Antibody Fv substitutions against an IrrE N-terminal-like domain

The target is an IrrE N-terminal-like domain-containing protein from Bacillaceae.

Target sequence: MRFPYYTTTILEDLITQWYKRHKFTDPDDLNVYTIGSESQIFVTCRPTQASYMRVGKFQEIVLDSRLPYIHQREQFFHELCHALRHAGRQSFMPYSFYELQERDARHFTLYASLPTHMINDYNLSNPAIIDQLSHDFMIPRKVCIERLEKIKSRIVPSDKSNLINLRKEG

Starting Fv, numbered sequentially along each chain: VH: QVQLVESGGGVVQPGRSLRLSCAASGFTFSEYNMHWVRQTTGKGLEWVAIIVRFKNIKYYADSVKGRLTISRDNSKNTLYLQMNSLRVEDTALYYCARTYISGSYQGQSLDIWGQGTMVTVSS VL: DIQMTQSPSTLSASVGDRVTITCRASQSIIDDLAWYQQKPGKAPNLLIYKASSLHSGVPSRFSGSGSGTEFTLTISSLQPDDFATYYCQQDEDLITFGQGTRVEIK

Structure prediction before any mutation:
């Protein structure tokens, strides 16, 4: 089911444009090594804390091999935000990369791991929607819950606006 | 207990070669990017080279490209700088240094330095 | 090749003074800047990384600020131990150091 009254954020739209330019249209397209190679970022797994590193033209995202793959995928999208801070003036970001902070990485993670153009075909009324998204996108349930809560908070149901004319009088 | 100790410096004539060594102890050497940095009274600190921890990826300052080669032997916890075709301008105190690792972002700030080894290139 | 220019080259100050050293990059380095302190005959010590983060064990009188092309190291109340040479360093495109600022006793 589509989200007929959802208004996307600027960051969501930029990520959608970026993904579509790279032909990422389905959940299976969000392979971290594929995204890495398309972005000139080397992706490795090591038994260490996840990190992003850059030297010269070399870029690396380290994923924590001690964690399940589903959590490594969340780490990847978090670290990808740091990589974009150093990509110069990319047209999909509405403000300078040097202003991108650690707090912005969480919002980026939600939008990049569960992108609007891919989740738009899902039925939000499905009682198993969180399990379905978590399975299809290989992203932790907590991230899926956060993503959907953020979406629901931005929906304005037009049919409910006509019912808000009554006042309590007493 | 975290320590870097340089050696191999000395006095040499222009055009000759030297090999510097840096012995690491008190940390897992193979997990860190390593650098050479040199210092003169006239020019202050000058970065020379970096070698990345998990791949043999190396970068050099333009002033030393083609003449100096950084390498590492993780089994011996040792960093090297092979210095060929030495020039008077290479005269400096040579430090090895370790990249600081902090949180999820890893810059190339240098948290541990050795004491330095002096290289003098003169006729 | 990002050039780093420090000012002033030499600064005379008394204990208790507020000291400000600036570092300018020839192009944006975002927040990829470190500050080092070096005393004669010693290796540099890392003070500040990522423009404003204090390295472990560094006194809180040291602070860093700035982003883009202009950065500042501030010592809020100069102590006898702070007479030294200070270097900035960028790591956005390889590594380059500023030329140094020597802080001397007045």
């Amino acid at each position: 089911m589509r989200f007929p009254y959802y208004t996307t954020t600027i960051l969501e739209d930029l990520i959608t444009q970026w993904y579509k330019r790279h032909k990422f249209t389905d959940p299976d397209d969000l392979n971290v090594y594929t995204i890495g190679s398309e972005s000139q970022i080397f992706v490795t797994c090591r038994p260490t804390q996840a990190s992003y590193m850059r030297v010269g033209k070399f870029q690396e995202i380290v994923l924590d091999s001690r964690l399940p793959y589903i959590h490594q995928r969340e780490q990847f999208f978090h670290e990808l935000c740091h990589a974009l801070r150093h990509a110069g003036r990319q047209s999909f970001m509405p403000y300078s990369f040097y202003e991108l902070q650690e707090r912005d990485a969480r919002h980026f993670t939600l939008y990049a791991s569960l992108p609007t153009h891919m989740i738009n075909d899902y039925n939000l009324s499905n009682p198993a929607i969180i399990d379905q998204l978590s399975h299809d996108f290989m992203i932790p349930r907590k991230v899926c819950i956060e993503r959907l809560e953020k979406i629901k908070s931005r929906i304005v149901p037009s049919d409910k606006s006509n019912l808000i004319n009554l006042r309590k009088e007493g | 207990q975290v320590q870097l100790v340089e050696s191999g410096g000395g006095v040499v004539q222009p055009g000759r070669s030297l090999r510097l060594s840096c012995a690491a102890s008190g940390f897992t050497f193979s997990e860190y990017n390593m650098h050479w940095v040199r210092q003169t009274t006239g020019k202050g600190l000058e970065w020379v080279a970096i070698i990345v921890r998990f791949k043999n990826i190396k970068y050099y300052a333009d002033s030393v490209k083609g003449r100096l080669t950084i390498s590492r032997d993780n089994s011996k916890n040792t960093l090297y700088l092979q210095m060929n075709s030495l020039r008077v301008e290479d005269t400096a105190l040579y430090y090895c240094a370790r990249t600081y690792i902090s949180g999820s972002y890893q810059g190339q700030s240098l948290d541990i330095w050795g004491q330095g080894t002096m290289v003098t290139v003169s006729s | 090749d990002i050039q780093m220019t420090q000012s002033p080259s030499t600064l005379s100050a008394s204990v208790g003074d507020r000291v400000t050293i600036t570092c300018r990059a020839s192009q944006s380095i975002i927040d990829d800047l470190a500050w080092y302190q070096q005393k004669p005959g010693k290796a540099p010590n890392l003070l500040i990384y990522k423009a404003s983060s204090l390295h472990s064990g560094v006194p809180s009188r040291f602070s860093g600020s700035g982003s883009g092309t202009e950065f500042t190291l501030t010592i809020s109340s100069l102590q006898p131990d702070d007479f030294a040479t200070y270097y900035c360093q960028q790591d956005e495109d390889l590594i380059t150091f500023g030329q140094g600022t020597r802080v001397e006793i007045k």

All structures here are computed, and every effect on binding is a prediction drawn from them rather than a measurement.

Variant 1. Predicted binding by the heavy-chain Y59→H variant trails that of the reference, which is the best design so far and here the starting Fv. In CDR-H2, Y59 lies against target V55, G56 and F58, whereas histidine reaches only V55. The smaller, more polar ring probably covers this patch less well. Among other shifts, heavy-chain E31 loses its salt bridge to target R46 and heavy-chain R53 gains a hydrogen bond to target S51. The substitution is dropped.

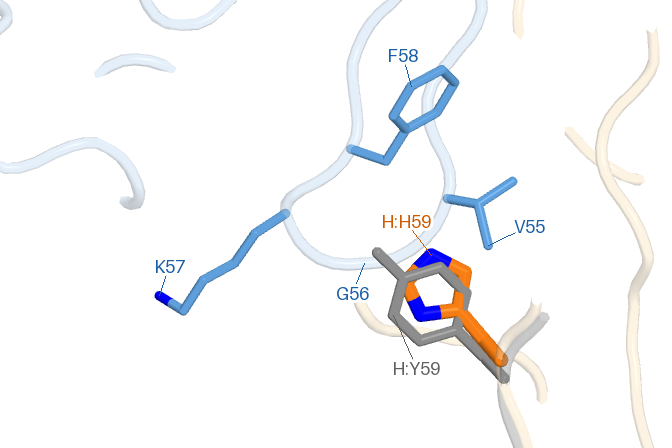
Heavy-chain Y59→H beside target V55, G56 and F58, with the old side chain gray, the new one orange and target residues blue. Dashes in these pictures mark polar contacts in a single prediction; the discussion ignores those that don't recur across predictions.

Variant 2. For the binder carrying heavy-chain N33→L + Y59→I, modelled association is disfavored relative to the reference. In CDR-H1, leucine turns a glancing contact with target M53 into real packing, and a salt bridge appears between light-chain D32 and target R54. Isoleucine, however, holds only target V55 and gives up G56 and F58. The resemblance to variant 1 points to the missing tyrosine, though the two substitutions are not tested apart. Neither is kept.

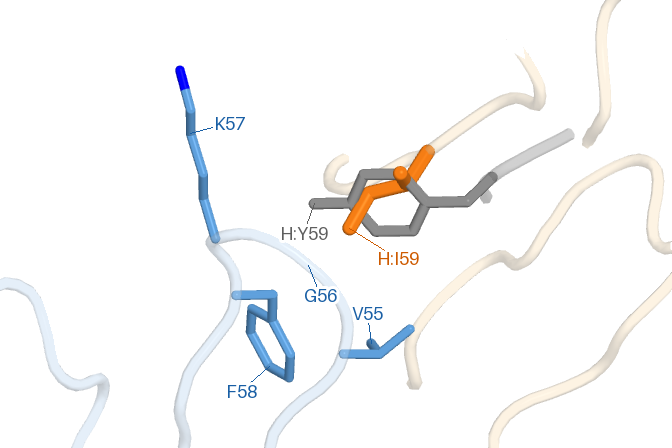
Heavy-chain Y59→I with target V55, G56, K57 and F58.

Variant 3. Carrying heavy-chain Y105→R, the binder is predicted to bind better than the reference. This CDR-H3 side chain leaves Y52 on a target strand and settles against H82 on a helix. The contacts do not readily explain the gain: the arginine sits near the like charge of target R85, light-chain D31 loses its salt bridge to that residue, and light-chain I30 and D32 loosen from target H86. This variant becomes the reference.

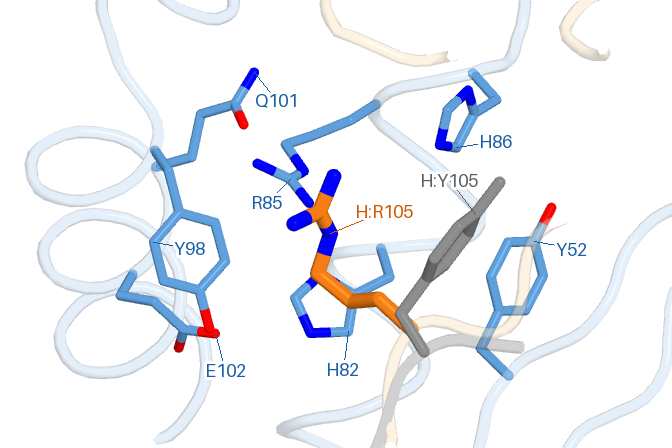
Heavy-chain Y105→R among target Y52, H82, R85 and H86.

Variant 4. If heavy-chain E31→Q + light-chain E92→D are introduced, binding is expected to stay about the same. In CDR-H1, glutamine replaces the salt bridge to target R46 with a neutral hydrogen bond. In CDR-L3, aspartate preserves the bonds to target R54 and H86 and adds a salt bridge to R89, so the shorter acid still suits this basic patch. A loss and a gain may cancel, or both may be minor. The reference stands.

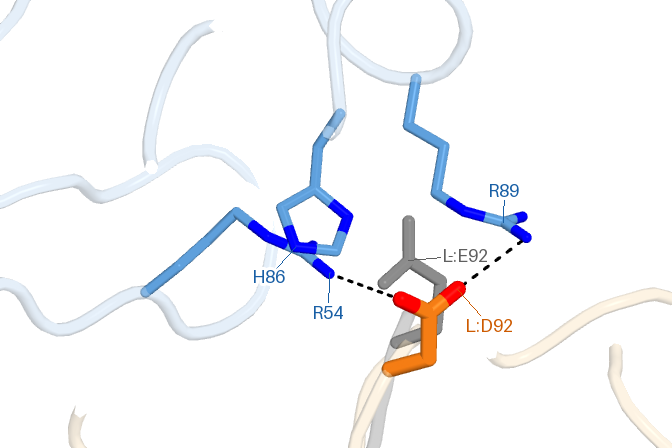
Light-chain E92→D with target R54, H86 and R89.

Variant 5. Consider light-chain I30→Y. Relative to the reference, predicted affinity is essentially neither raised nor lowered. By now this CDR-L1 isoleucine only grazes target R85 and H86, and tyrosine does no more. The larger ring apparently finds no new surface to bury, and it is not adopted.

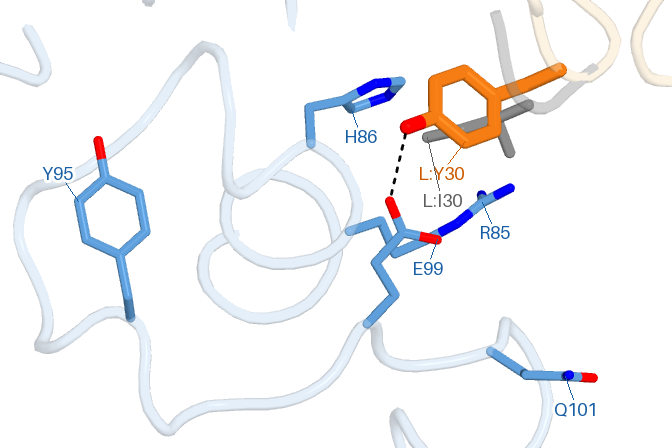
Light-chain I30→Y near target R85, H86 and Y95.

Variant 6. Where heavy-chain V52→I + I57→V are made, computed affinity is largely preserved. Both lie in CDR-H2. Position 52 goes from brushing target M53 and V55 to resting firmly on V55 and F58, while the shortened residue 57 still meets F58. In effect a methyl group moves between neighbors, and this hydrophobic patch seems to accept either arrangement. The reference is unchanged.

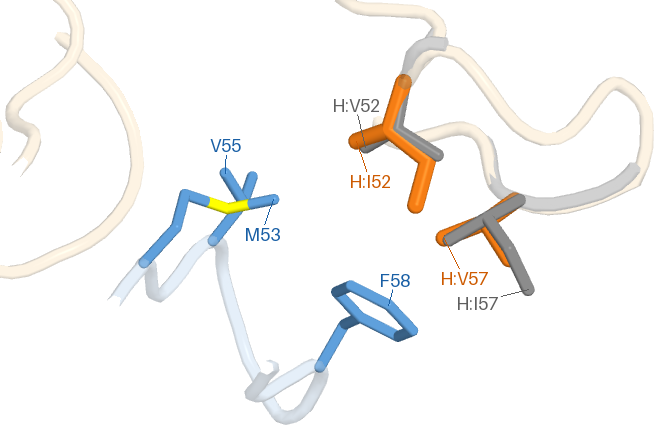
Heavy-chain V52→I + I57→V with target M53, V55 and F58.

Variant 7. Predicted binding by the light-chain I30→M variant resembles that of the reference. The longer, flexible methionine makes proper contact with target H86, which isoleucine only skims. Together with variant 5, this suggests that the side chain here has little influence. Isoleucine stays.

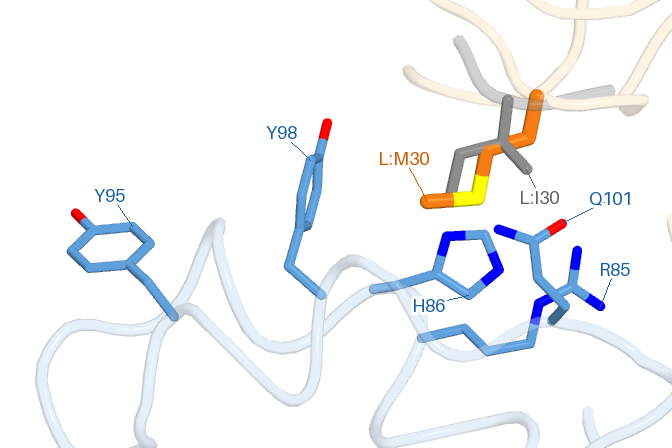
Light-chain I30→M near target R85, H86 and Y98.

Variant 8. For the binder carrying heavy-chain E31→W + Y59→W, association is predicted to be less favorable than for the reference. W31 spreads over target R46, P47 and T48 but forfeits the salt bridge to R46. W59 still covers target V55, G56 and F58, yet lacks the hydrogen bond that tyrosine makes to the F58 backbone in the current reference. Either loss could be responsible, and hydrophobic bulk does not appear to make up for them. Both substitutions are discarded.

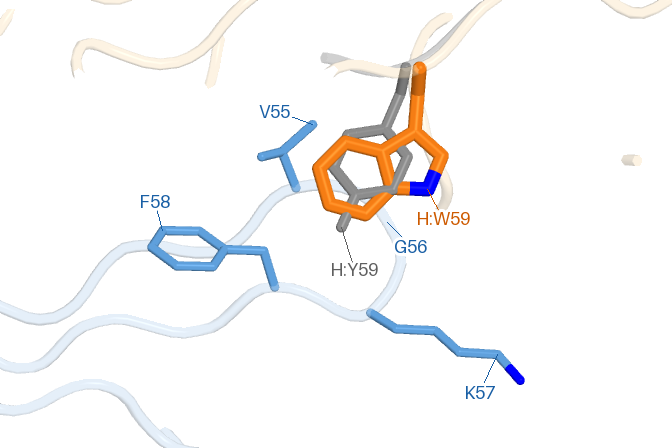
Heavy-chain Y59→W with target V55, G56, K57 and F58.

Variant 9. Carrying heavy-chain K55→F, the binder is modelled to bind much like the reference. The CDR-H2 lysine has no persistent target contact, while phenylalanine lies against target F42 and F58. Its neighbor, heavy-chain F54, gives up those same residues and moves against target R46. One ring seems simply to take over from the other, leaving little net gain. The substitution is not retained.

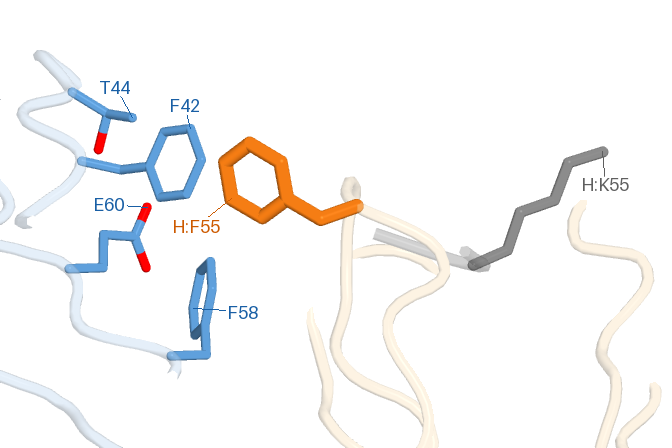
Heavy-chain K55→F with target F42, F58 and E60, the old binder laid onto the new pose.

Variant 10. If heavy-chain R105→A is introduced, predicted binding stays about the same. Alanine still touches target H82 and removes the like charge near R85. Heavy-chain S104 gains a hydrogen bond to target H82, and light-chain I30 meets target R85. Since so small a residue does about as well as arginine, the gain in variant 3 probably owes more to removing tyrosine than to adding a positive charge. The reference keeps its arginine.

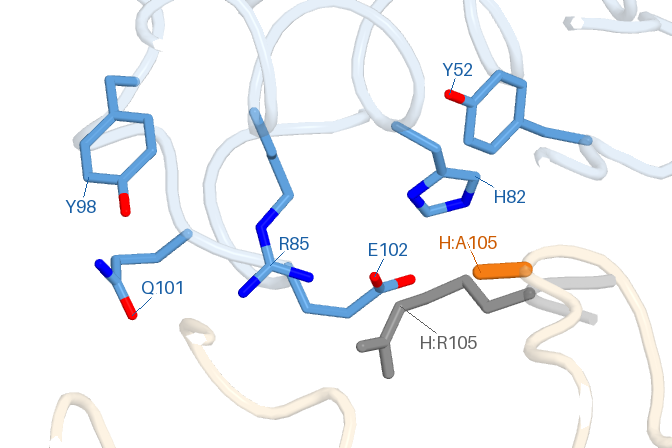
Heavy-chain R105→A among target Y52, H82 and R85.

Variant 11. Consider heavy-chain F54→R. Relative to the reference, predicted affinity is raised. The CDR-H2 phenylalanine lies against target F42, F58 and E60, whereas arginine forms a salt bridge with E60. It also comes near the like charge of target R46, from which heavy-chain R53 withdraws, and heavy-chain K55 now reaches target F58. Pairing with the carboxylate plausibly suits this spot better than covering it with a nonpolar ring. This variant becomes the reference.

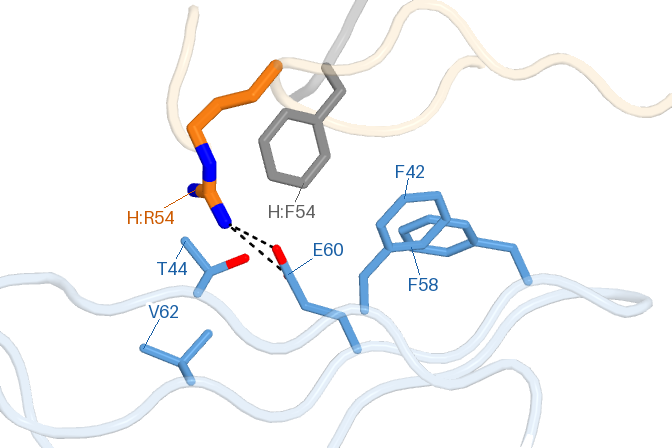
Heavy-chain F54→R with target F42, F58 and E60.

Variant 12. Where heavy-chain K55→F + Q106→I are made, computed affinity climbs above that of the reference. F55 keeps the lysine's contacts with target F42 and F58 and extends to E60. In CDR-H3, I106 retains both the backbone hydrogen bond with target Y52 and the packing against S51 and M53, and its branched, nonpolar side chain may suit this strand. Heavy-chain Q108 also gains contact with target V55, and light-chain I30 with target Y98. Unlike in variant 9, F55 has no ring at heavy-chain 54 to compete with, but the benefit could come from either substitution or both. The pair is carried forward in the new reference.

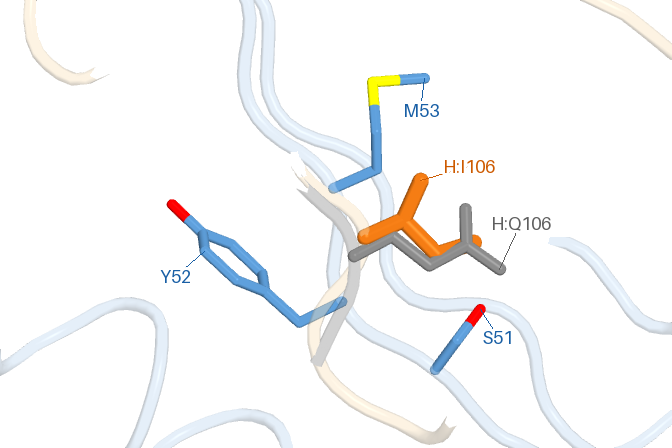
Heavy-chain Q106→I with target S51, Y52 and M53.

Variant 13. Modelled binding by the light-chain S28→G variant is close to that of the reference. With glycine, this CDR-L1 position loses its backbone hydrogen bond to target R89 and makes no lasting contact, and light-chain I30 leaves target Y98. These interactions appear to contribute little. Serine is retained.

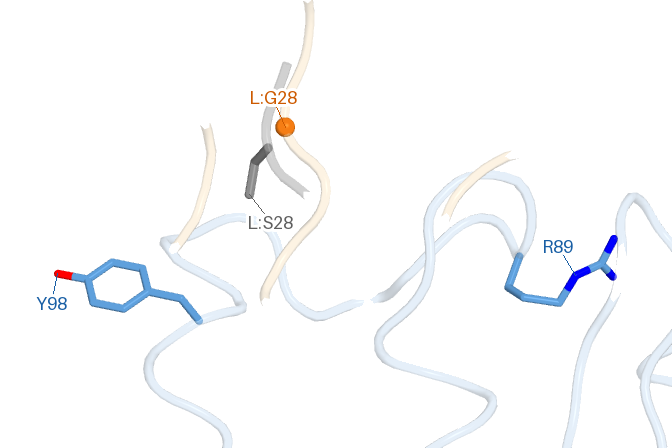
Light-chain S28→G near target R89 and Y98.

Variant 14. For the binder carrying light-chain Q27→D + S28→I, predicted association is on par with the reference. In CDR-L1, Q27 only brushes target R89, and aspartate forms no stable contact despite its complementary charge. Isoleucine trades the backbone hydrogen bond to R89 for packing against target Y98. This loop again looks tolerant, and neither substitution is adopted.

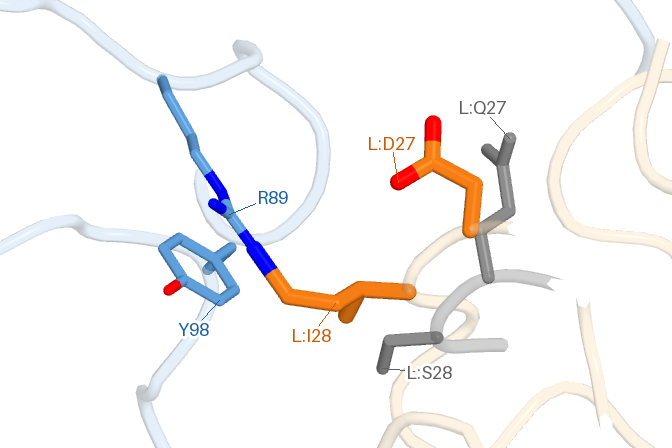
Light-chain Q27→D + S28→I near target R89 and Y98.

Variant 15. Carrying light-chain D32→E, the binder is expected to bind about as well as the reference. The extra methylene brings this CDR-L1 acid from a marginal contact with target H86 into packing against it. No salt bridge or hydrogen bond follows, which may be why little changes. Aspartate stays.

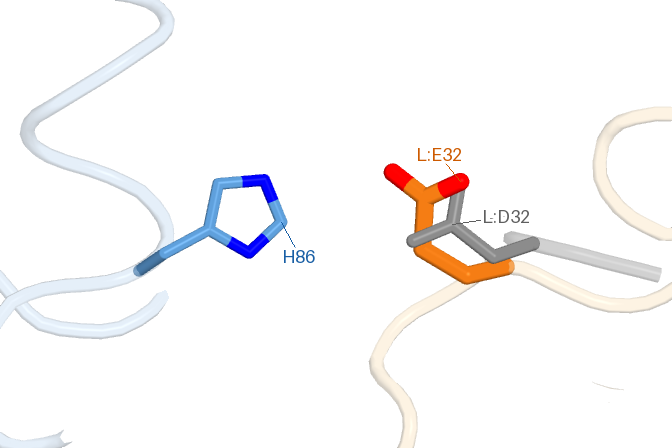
Light-chain D32→E with target H86.

The best design overall is variant 12, which differs from the starting Fv by heavy-chain F54→R + K55→F + Y105→R + Q106→I. It is predicted to bind far better than the start, with moderate confidence in the modelled interface.

Final Fv: VH: QVQLVESGGGVVQPGRSLRLSCAASGFTFSEYNMHWVRQTTGKGLEWVAIIVRRFNIKYYADSVKGRLTISRDNSKNTLYLQMNSLRVEDTALYYCARTYISGSRIGQSLDIWGQGTMVTVSS VL: DIQMTQSPSTLSASVGDRVTITCRASQSIIDDLAWYQQKPGKAPNLLIYKASSLHSGVPSRFSGSGSGTEFTLTISSLQPDDFATYYCQQDEDLITFGQGTRVEIK

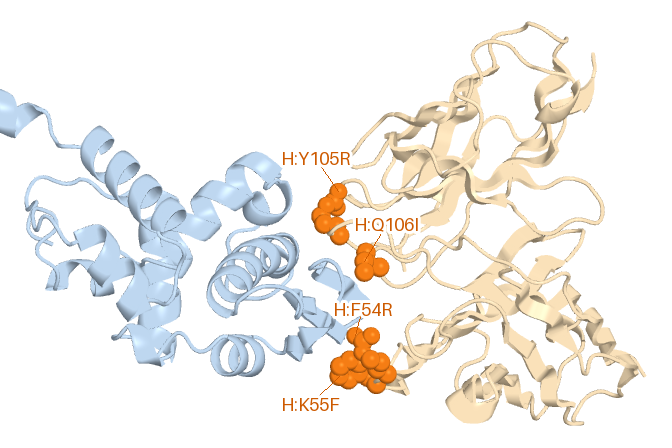
The whole final complex, with the target pale blue, the binder pale orange and side chains that differ from the start as orange spheres.

The predictions favor a CDR-H2 that matches both the nonpolar and the charged parts of the target's strands. Heavy-chain I50, V52, F55, I57 and Y59 cover the patch formed by target F42, V55 and F58. Tyrosine is preferred at heavy-chain 59, where it combines ring packing with a hydrogen bond to the target backbone. Every variant replacing it is predicted to bind worse, although only histidine is tried alone. Arginines at heavy-chain 53 and 54 pair with target E60, and the acid at heavy-chain 31 pairs with target R46.

In CDR-H3, the models favor backbone hydrogen bonds from heavy-chain 104 and 106 to target Y52. The best design has isoleucine at 106 against target M53, supported only in combination with heavy-chain F55. At heavy-chain 105, either arginine or alanine against target H82 serves.

On the light chain, an acid at 92 suits target R54, H86 and R89, while the CDR-L1 substitutions tried leave predicted binding about level. The choices to avoid are replacing heavy-chain Y59, keeping tyrosine at heavy-chain 105, and placing phenylalanine at heavy-chain 54, where an arginine can pair with target E60.